Tuning a nanobody against a DUF4468 domain protein

The target was the DUF4468 domain-containing protein from Nonlabens sp. YIK11: MSVNAQELTEKFTVNSEGVNGQIVIEAEGSAMELYQNAKRHLQDRFVNPDNAILLDMEGETLRYKAFSPTLWTYKAMLVSADYYLGYVMTIDFKDGRMRLTYSNMESRSKFSDGTRAGYDLDQTIKGLYRKNGKITSRFEGMPEAFENYMNLEALIIKSGSQGETKKDDW

The starting nanobody, numbered sequentially along its chain, was: DVQLVESGGGLVQPGGSLRLSCAASESIYGPFPYAWYRQGPGEQRELVAVITNVGSTKYADSVKGRFTISRDNAKNMVYLLMSNLRPEDTAVYYCNRGDDDPWGQGTQVTVSS

Here is the predicted structure of the unmutated complex.
């Protein structure tokens, strides 16, 4: 099961047809309220928010750059590599809803020798599938792992934008 | 399904060199490493060298310092440069990406004085 689908009316998908990168989620609040809460959430989340936040249009748009933790591990043929998602997220705010757009998505890799690289995610995912639609066995769970992360991030953004924070802990 | 065709083998004296080629039927773009294997008479197929999609390499101990694997993604080619060849390097050499792809015919390397 991917991220709790009962809370998202639209979901990101990662499969043989590639990656969809834009959804709309419903959230309670005015555009300004959603924006202010989401901005606070992002500032609390990042070690260096000034480097992560790429665009800040008050009440309208937030854009940030981020990397996931390791989502998939490859071990075969004397090779060990960890794969994770690198991306830009754009959040557009309106009363009662937010539009989430992933862009610059990369399958990032870290090899056991310390070597790192990034490849376009859509091309990487499509390349995992054979002509008959079967995924190559050593990467069988990778599309689902990336999909699960992308939808979990959407739920975290929704929760943060609705003021679900620790303010009551005073 | 990617098809891989090996070539470049031959008869060579000890100490000689050969360059093996592996032509892929499809783009080798993506996360897959590619490898050369070999199978000697009466032996099981063994991994010789591997190259990752970012160019990192690893070698079996028996060939370290003598063999070099490389790849050319634009030409969809993988290579094995073999130097200082020894009689024990005699085998049929195959390239593969180690998934469930079929093996090719291989290319024979014979090292004999």
């Amino acid at each position: 099961m991917s991220v709790n689908a009962q809370e998202l009316t639209e979901k990101f998908t990662v499969n043989s047809e590639g990656v969809n990168g834009q959804i709309v989620i419903e959230a309670e609040g005015s555009a300004m309220e959603l924006y202010q809460n989401a901005k606070r959430h992002l500032q609390d989340r990042f070690v260096n928010p000034d480097n992560a936040i790429l665009l800040d249009m008050e009440g309208e748009t937030l854009r940030y750059k981020a990397f996931s933790p390791t989502l998939w591990t490859y071990k075969a043929m004397l090779v060990s590599a960890d794969y994770y998602l690198g991306y830009v997220m754009t959040i557009d705010f309106k009363d009662g809803r937010m539009r989430l757009t992933y862009s610059n998505m990369e399958s990032r890799s870290k090899f056991s020798d310390g070597t790192r690289a990034g490849y376009d995610l859509d091309q990487t995912i499509k390349g995992l599938y054979r002509k008959n639609g079967k995924i190559t066995s050593r990467f069988e769970g990778m599309p689902e792992a990336f999909e699960n992360y992308m939808n979990l991030e959407a739920l975290i953004i929704k929760s943060g934008s609705q003021g679900e924070t620790k303010k009551d802990d005073w | 399904d990617v098809q891989l065709v090996e070539s470049g083998g031959g008869l060579v004296q000890p100490g000689g060199s050969l360059r093996l080629s592996c032509a892929a039927s499809e783009s080798i773009y993506g996360p897959f490493p590619y490898a050369w294997y070999r199978q000697g008479p009466g032996e099981q197929r063994e991994l010789v060298a591997v190259i990752t999609n970012v160019g990192s390499t690893k070698y079996a101990d028996s060939v370290k310092g003598r063999f070099t694997i490389s790849r050319d993604n634009a030409k969809n080619m993988v290579y094995l440069l073999m130097s200082n060849l020894r009689p024990e390097d005699t085998a049929v050499y195959y390239c593969n990406r180690g998934d469930d792809d079929p093996w090719g015919q291989g290319t024979q390397v014979t090292v004999s004085s």

However plausible they may seem, all the structures and binding effects that follow were computed, and none was measured.

We began with p.Tyr34Asp/p.Asp99Glu, which was predicted to bind more weakly than the starting design. In CDR1, Tyr34 had only grazed the target's Met77. In CDR3, Asp99 had formed a salt bridge with target Arg130 and hydrogen bonds to the loop at Ser137 and Arg138. Glutamate keeps the charge but reaches farther, which may have spoiled that fit, although the mutant could not be placed reliably enough to tell.

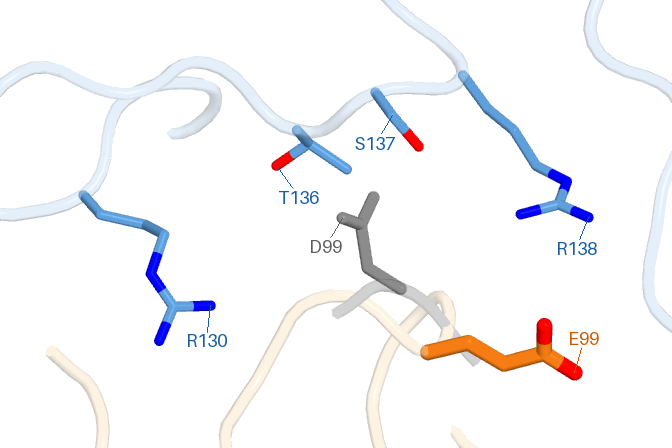
Binder mutation p.Asp99Glu near target Arg130, Ser137 and Arg138, with the old side chain gray, the new one orange and target residues blue. Dashes in these pictures mark polar contacts in a single prediction; the text follows the consensus of the predictions, so the two can differ.

Round two, p.Pro31Met/p.Phe32Leu/p.Pro33Lys, gave what was expected to be a much weaker binder. These CDR1 residues had covered a largely hydrophobic patch of the target, with Pro31 and Phe32 against Leu128 and Phe139, and Pro33 against Tyr74 and Met77. No trustworthy complex emerged. Removing both prolines probably loosened the loop, and lysine brought a charge to a greasy surface.

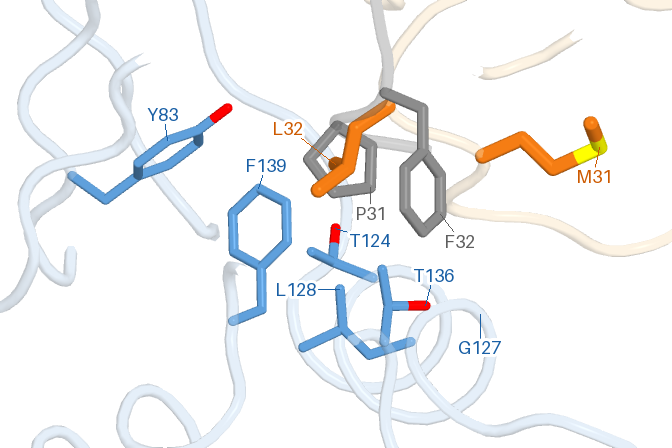
Binder mutations p.Pro31Met and p.Phe32Leu beside target Tyr83, Thr124, Leu128 and Phe139.

With p.Phe32Tyr/p.Asn53Phe/p.Ser56Asn, predicted binding stayed about the same. Tyr32 kept the old ring's contacts and added a hydrogen bond to the backbone of target Leu128. In CDR2, Phe53 still leaned on target Tyr119 but lacked the earlier backbone hydrogen bond, while Asn56 gave up the bonds to target Asp113 and Thr115. The binder's Asp99 also lost its salt bridge. Gains and losses may have cancelled, and we kept the starting design.

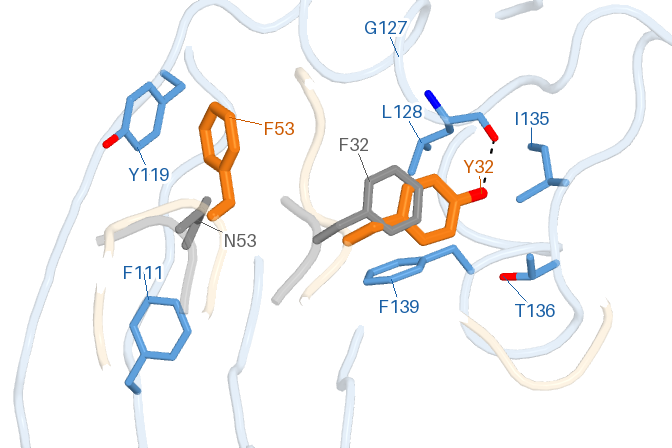
Binder mutations p.Phe32Tyr and p.Asn53Phe with target Tyr119, Leu128, Thr136 and Phe139.

Next came p.Asn53Met/p.Asp100Trp, expected to be a weaker binder. Asn53 had hydrogen-bonded to target Tyr119, and Asp100 in CDR3 had sat at the edge of target Arg130. The mutant's position on the target was uncertain. Since phenylalanine had just been tolerated at 53, the loss of a polar side chain there seemed an incomplete explanation.

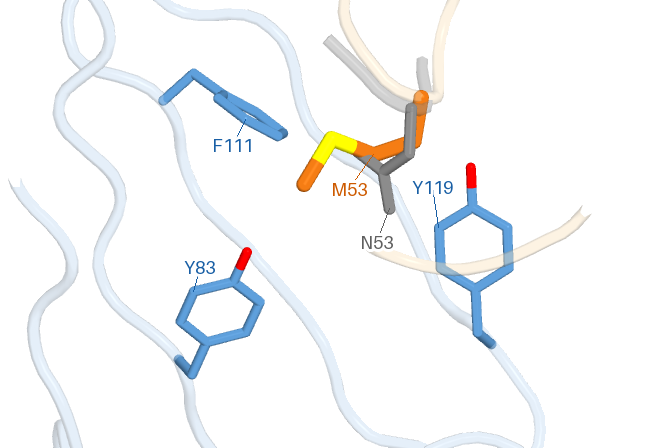
Binder mutation p.Asn53Met near target Tyr83, Phe111 and Tyr119.

In round five, p.Asp99Thr/p.Asp101Ser was predicted to bind more weakly. Both CDR3 aspartates had formed salt bridges with the target's Arg130, and neither replacement carries a charge. We had no dependable model of the complex, but a plausible reading is that this basic part of the target was left with too little acid opposite it.

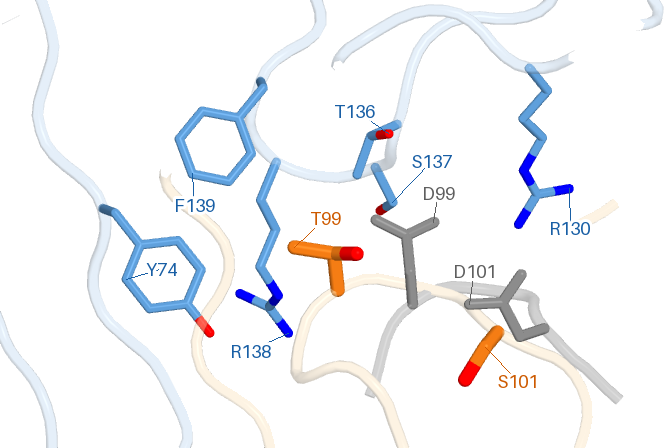
Binder mutations p.Asp99Thr and p.Asp101Ser facing target Arg130, Ser137 and Arg138.

Round six brought p.Pro31Ile/p.Tyr59Ser and a prediction of tighter binding. Pro31 had nestled among the target's Tyr83, Thr124, Leu128 and Phe139. Isoleucine kept those neighbours and also reached Tyr119 and Met142, suggesting that its branched hydrocarbon filled the hollow between strands and helices more fully. Position 59 in CDR2 went from no steady contact to a brush with target Leu78. Ile31 looked the likelier contributor, though it was not tested alone, and the pair went forward as the best design so far.

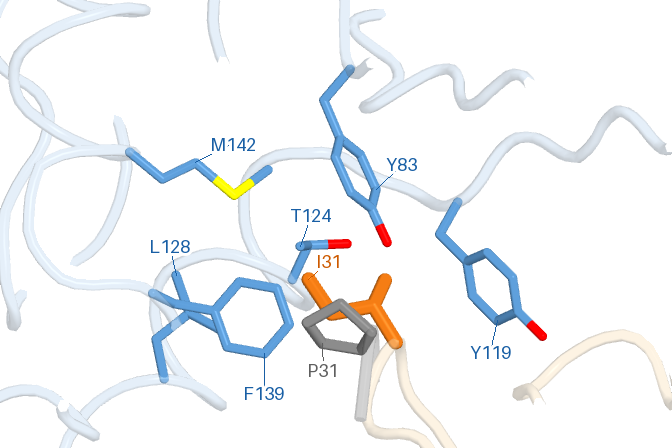
Binder mutation p.Pro31Ile among target Tyr83, Tyr119, Thr124, Leu128, Phe139 and Met142.

On that background, p.Val50Ile/p.Ser56Trp/p.Asp99Thr was expected to be a far weaker binder. In CDR2, Val50 had rested against target Met77 and Val79, and Ser56 had hydrogen-bonded to target Asp113. Asp99 had still been anchored to target Arg130 and the Ser137 loop. Crowding in CDR2 and lost charge in CDR3 were both possible causes, but with no reliable placement we could not separate them.

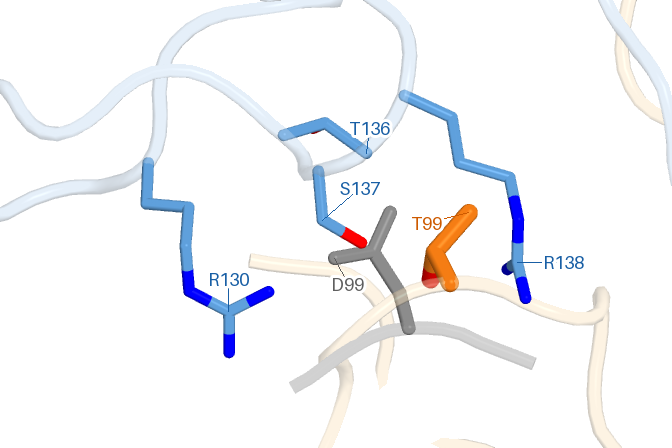
Binder mutation p.Asp99Thr beside target Arg130, Thr136, Ser137 and Arg138.

For p.Tyr29Phe/p.Ile31Arg, the prediction was much weaker binding. Arg31 touched target Tyr119 and hydrogen-bonded to Gln123, abandoning the rest of the hollow that isoleucine had filled. Phe29, also in CDR1, lost the tyrosine's contact with target Tyr119. A long, charged side chain is costly to bury among nonpolar groups, so position 31 was the more likely culprit.

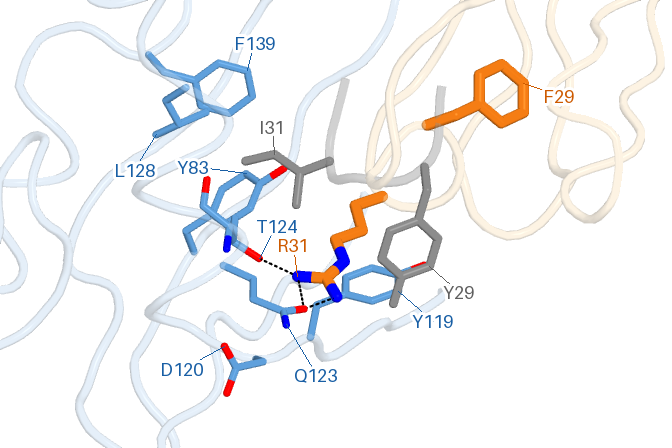
Binder mutations p.Tyr29Phe and p.Ile31Arg with target Tyr83, Tyr119, Gln123 and Phe139.

Round nine, p.Val54Pro/p.Lys58Asn, produced a design predicted to bind more tightly. Both sites lie in CDR2. Pro54 kept valine's contacts with target Phe111 and Thr115 and added Ala117, perhaps while stiffening the loop. Asn58 stayed against target Leu78, as lysine had, and gained a hydrogen bond to its backbone. CDR3 shifted too, with Asp100 engaging target Arg130 and Ser137 as Asp99 slipped away. This became the best design so far.

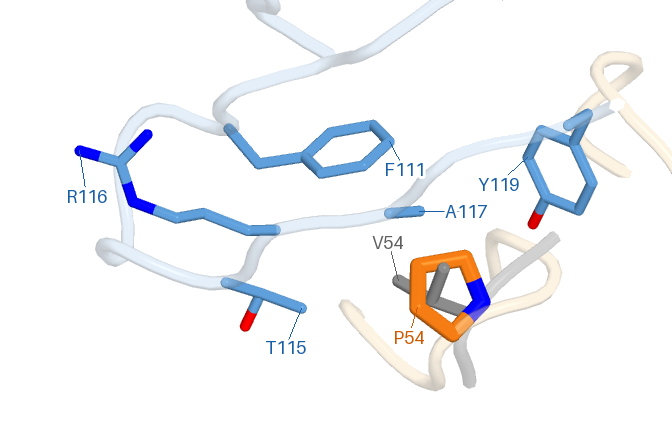
Binder mutation p.Val54Pro against target Phe111, Thr115 and Ala117.

We then came to p.Gly98Phe/p.Asp99His/p.Asp101Tyr in CDR3, expected to be a much weaker binder. Where glycine had made only glancing contact, Phe98 lay against target Tyr74, Ala76 and Val79, and His99 hydrogen-bonded to target Arg138. But Tyr101 forfeited the salt bridge to target Arg130, and the binder's Ile31 left target Phe139 and Met142. The new contacts apparently could not pay for the lost charge and disturbed CDR1 packing.

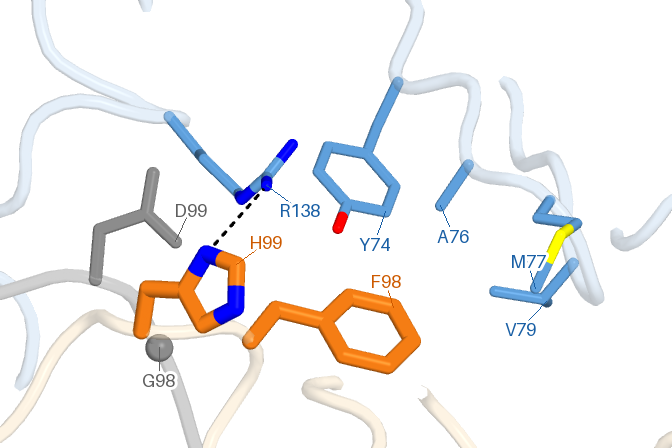
Binder mutations p.Gly98Phe and p.Asp99His near target Tyr74, Ala76, Val79 and Arg138.

Weaker binding was predicted for round eleven, p.Tyr29Lys/p.Phe32Leu/p.Arg97Tyr. Lys29 lost touch with target Tyr119. Leu32 held on to target Thr136 and Phe139 but no longer reached Gly127 and Leu128 in the helix, while position 97 in CDR3 remained peripheral. The binder's Asn53 also lost its hydrogen bond to target Tyr119. One reading is that position 32 needs an aromatic ring to span its site.

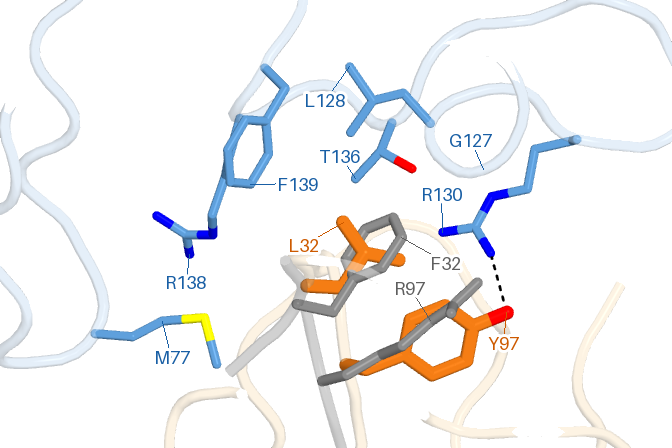
Binder mutations p.Phe32Leu and p.Arg97Tyr with target Gly127, Leu128, Arg130 and Phe139.

The CDR2 pair p.Asn53Ile/p.Pro54Leu was expected to make a far weaker binder. Asn53 had hydrogen-bonded to target Tyr119, and Pro54 had fitted against target Phe111, Thr115 and Ala117. The mutant had no convincing docked arrangement. Adjacent bulky aliphatic residues may have sat poorly on these strands, or the loop may have changed shape without its proline.

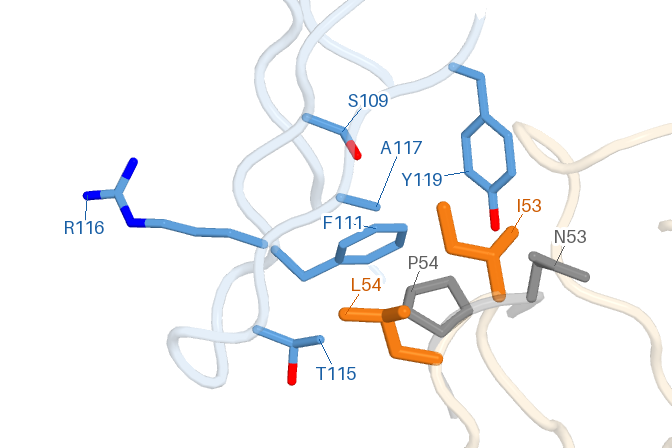
Binder mutations p.Asn53Ile and p.Pro54Leu beside target Phe111, Thr115, Ala117 and Tyr119.

In round thirteen, p.Gly30His/p.Ile31Thr was predicted to bind much more weakly. His30 settled against target Tyr119, which glycine had only skimmed, and hydrogen-bonded to Thr124. The smaller, more polar Thr31 touched target Thr124, Leu128 and Phe139 but lost Tyr83 and Met142. Underfilling the hollow may have been the cost, though losing a flexible glycine could also have strained CDR1.

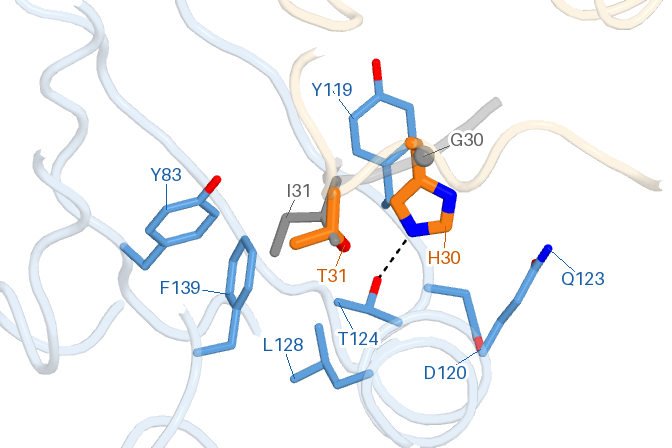
Binder mutations p.Gly30His and p.Ile31Thr among target Tyr83, Tyr119, Thr124 and Phe139.

The mutations p.Tyr29Ser/p.Asn53Ser left predicted binding essentially unchanged and were not carried forward. Ser29 lost the contact with target Tyr119, while Ser53 reproduced asparagine's hydrogen bond and packing there. The binder's Ile31 picked up target Tyr119 and Leu128. Tyr29 thus looked dispensable, which suggested that the setbacks in rounds eight and eleven owed more to the accompanying mutations.

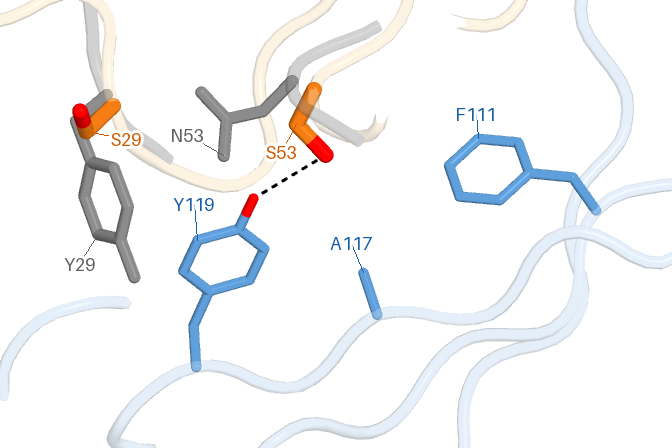
Binder mutations p.Tyr29Ser and p.Asn53Ser near target Phe111, Ala117 and Tyr119.

Round fifteen, p.Pro33Val/p.Ala35Glu/p.Gly98Asp, gave what was expected to be a stronger binder. Val33 stayed against target Tyr74 and exchanged Met77 for Val79. Glu35 in CDR1, where alanine had hardly reached the target, formed a salt bridge with its Arg138. Asp98 replaced glycine's faint contacts with a hydrogen bond to target Tyr74 and packing against Phe139. The binder's framework Tyr37 also hydrogen-bonded to target Arg138, and Asp100 gained a salt bridge with target Arg130. Added acid plausibly suited these arginines, although no single mutation could be credited. All three were kept.

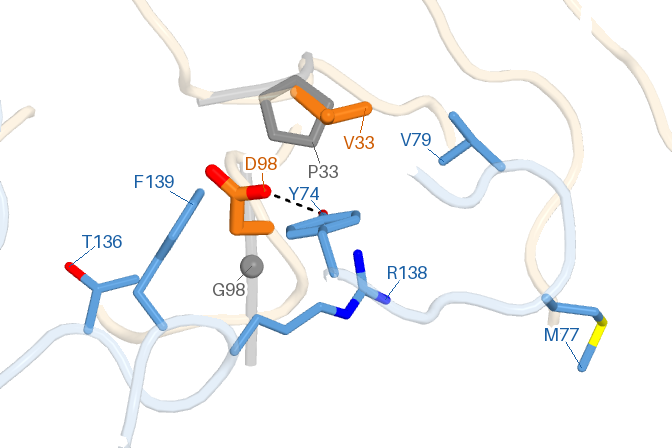
Binder mutations p.Pro33Val and p.Gly98Asp with target Tyr74, Val79, Arg138 and Phe139.

That design was the best overall, predicted to bind far more tightly than the start and with a confidently modelled interface. It carried p.Pro31Ile/p.Pro33Val/p.Ala35Glu/p.Val54Pro/p.Lys58Asn/p.Tyr59Ser/p.Gly98Asp, and its sequence was: DVQLVESGGGLVQPGGSLRLSCAASESIYGIFVYEWYRQGPGEQRELVAVITNPGSTNSADSVKGRFTISRDNAKNMVYLLMSNLRPEDTAVYYCNRDDDDPWGQGTQVTVSS

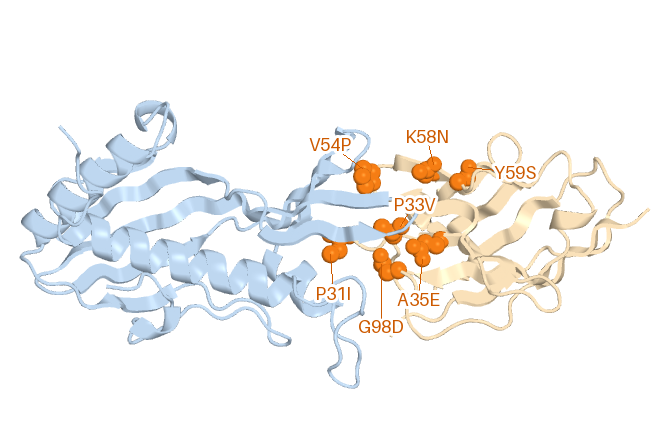
The whole final complex, with the target pale blue, the binder pale orange and side chains that differ from the start shown as orange spheres.

So what did this target want, bearing in mind that mutations always came in groups? The predictions favored a hydrophobic centre in CDR1: isoleucine at 31 against target Tyr83, Thr124, Phe139 and Met142, an aromatic ring at 32 across target Leu128 and Phe139, and a compact nonpolar residue at 33 by target Tyr74. Beside it they favored acids, with Glu35 facing target Arg138, Asp100 and Asp101 facing target Arg130, and Asp98 bonding to target Tyr74.

In CDR2 they favored modest side chains: asparagine or serine at 53 for target Tyr119, proline at 54 by target Ala117, serine at 56 for target Asp113 and Thr115, and asparagine at 58 for the backbone of target Leu78. Position 29 seemed more forgiving. What they counselled against was a charged or polar residue at 31, leucine at 32, bulky residues at 54 or 56, and stripping the acids from CDR3.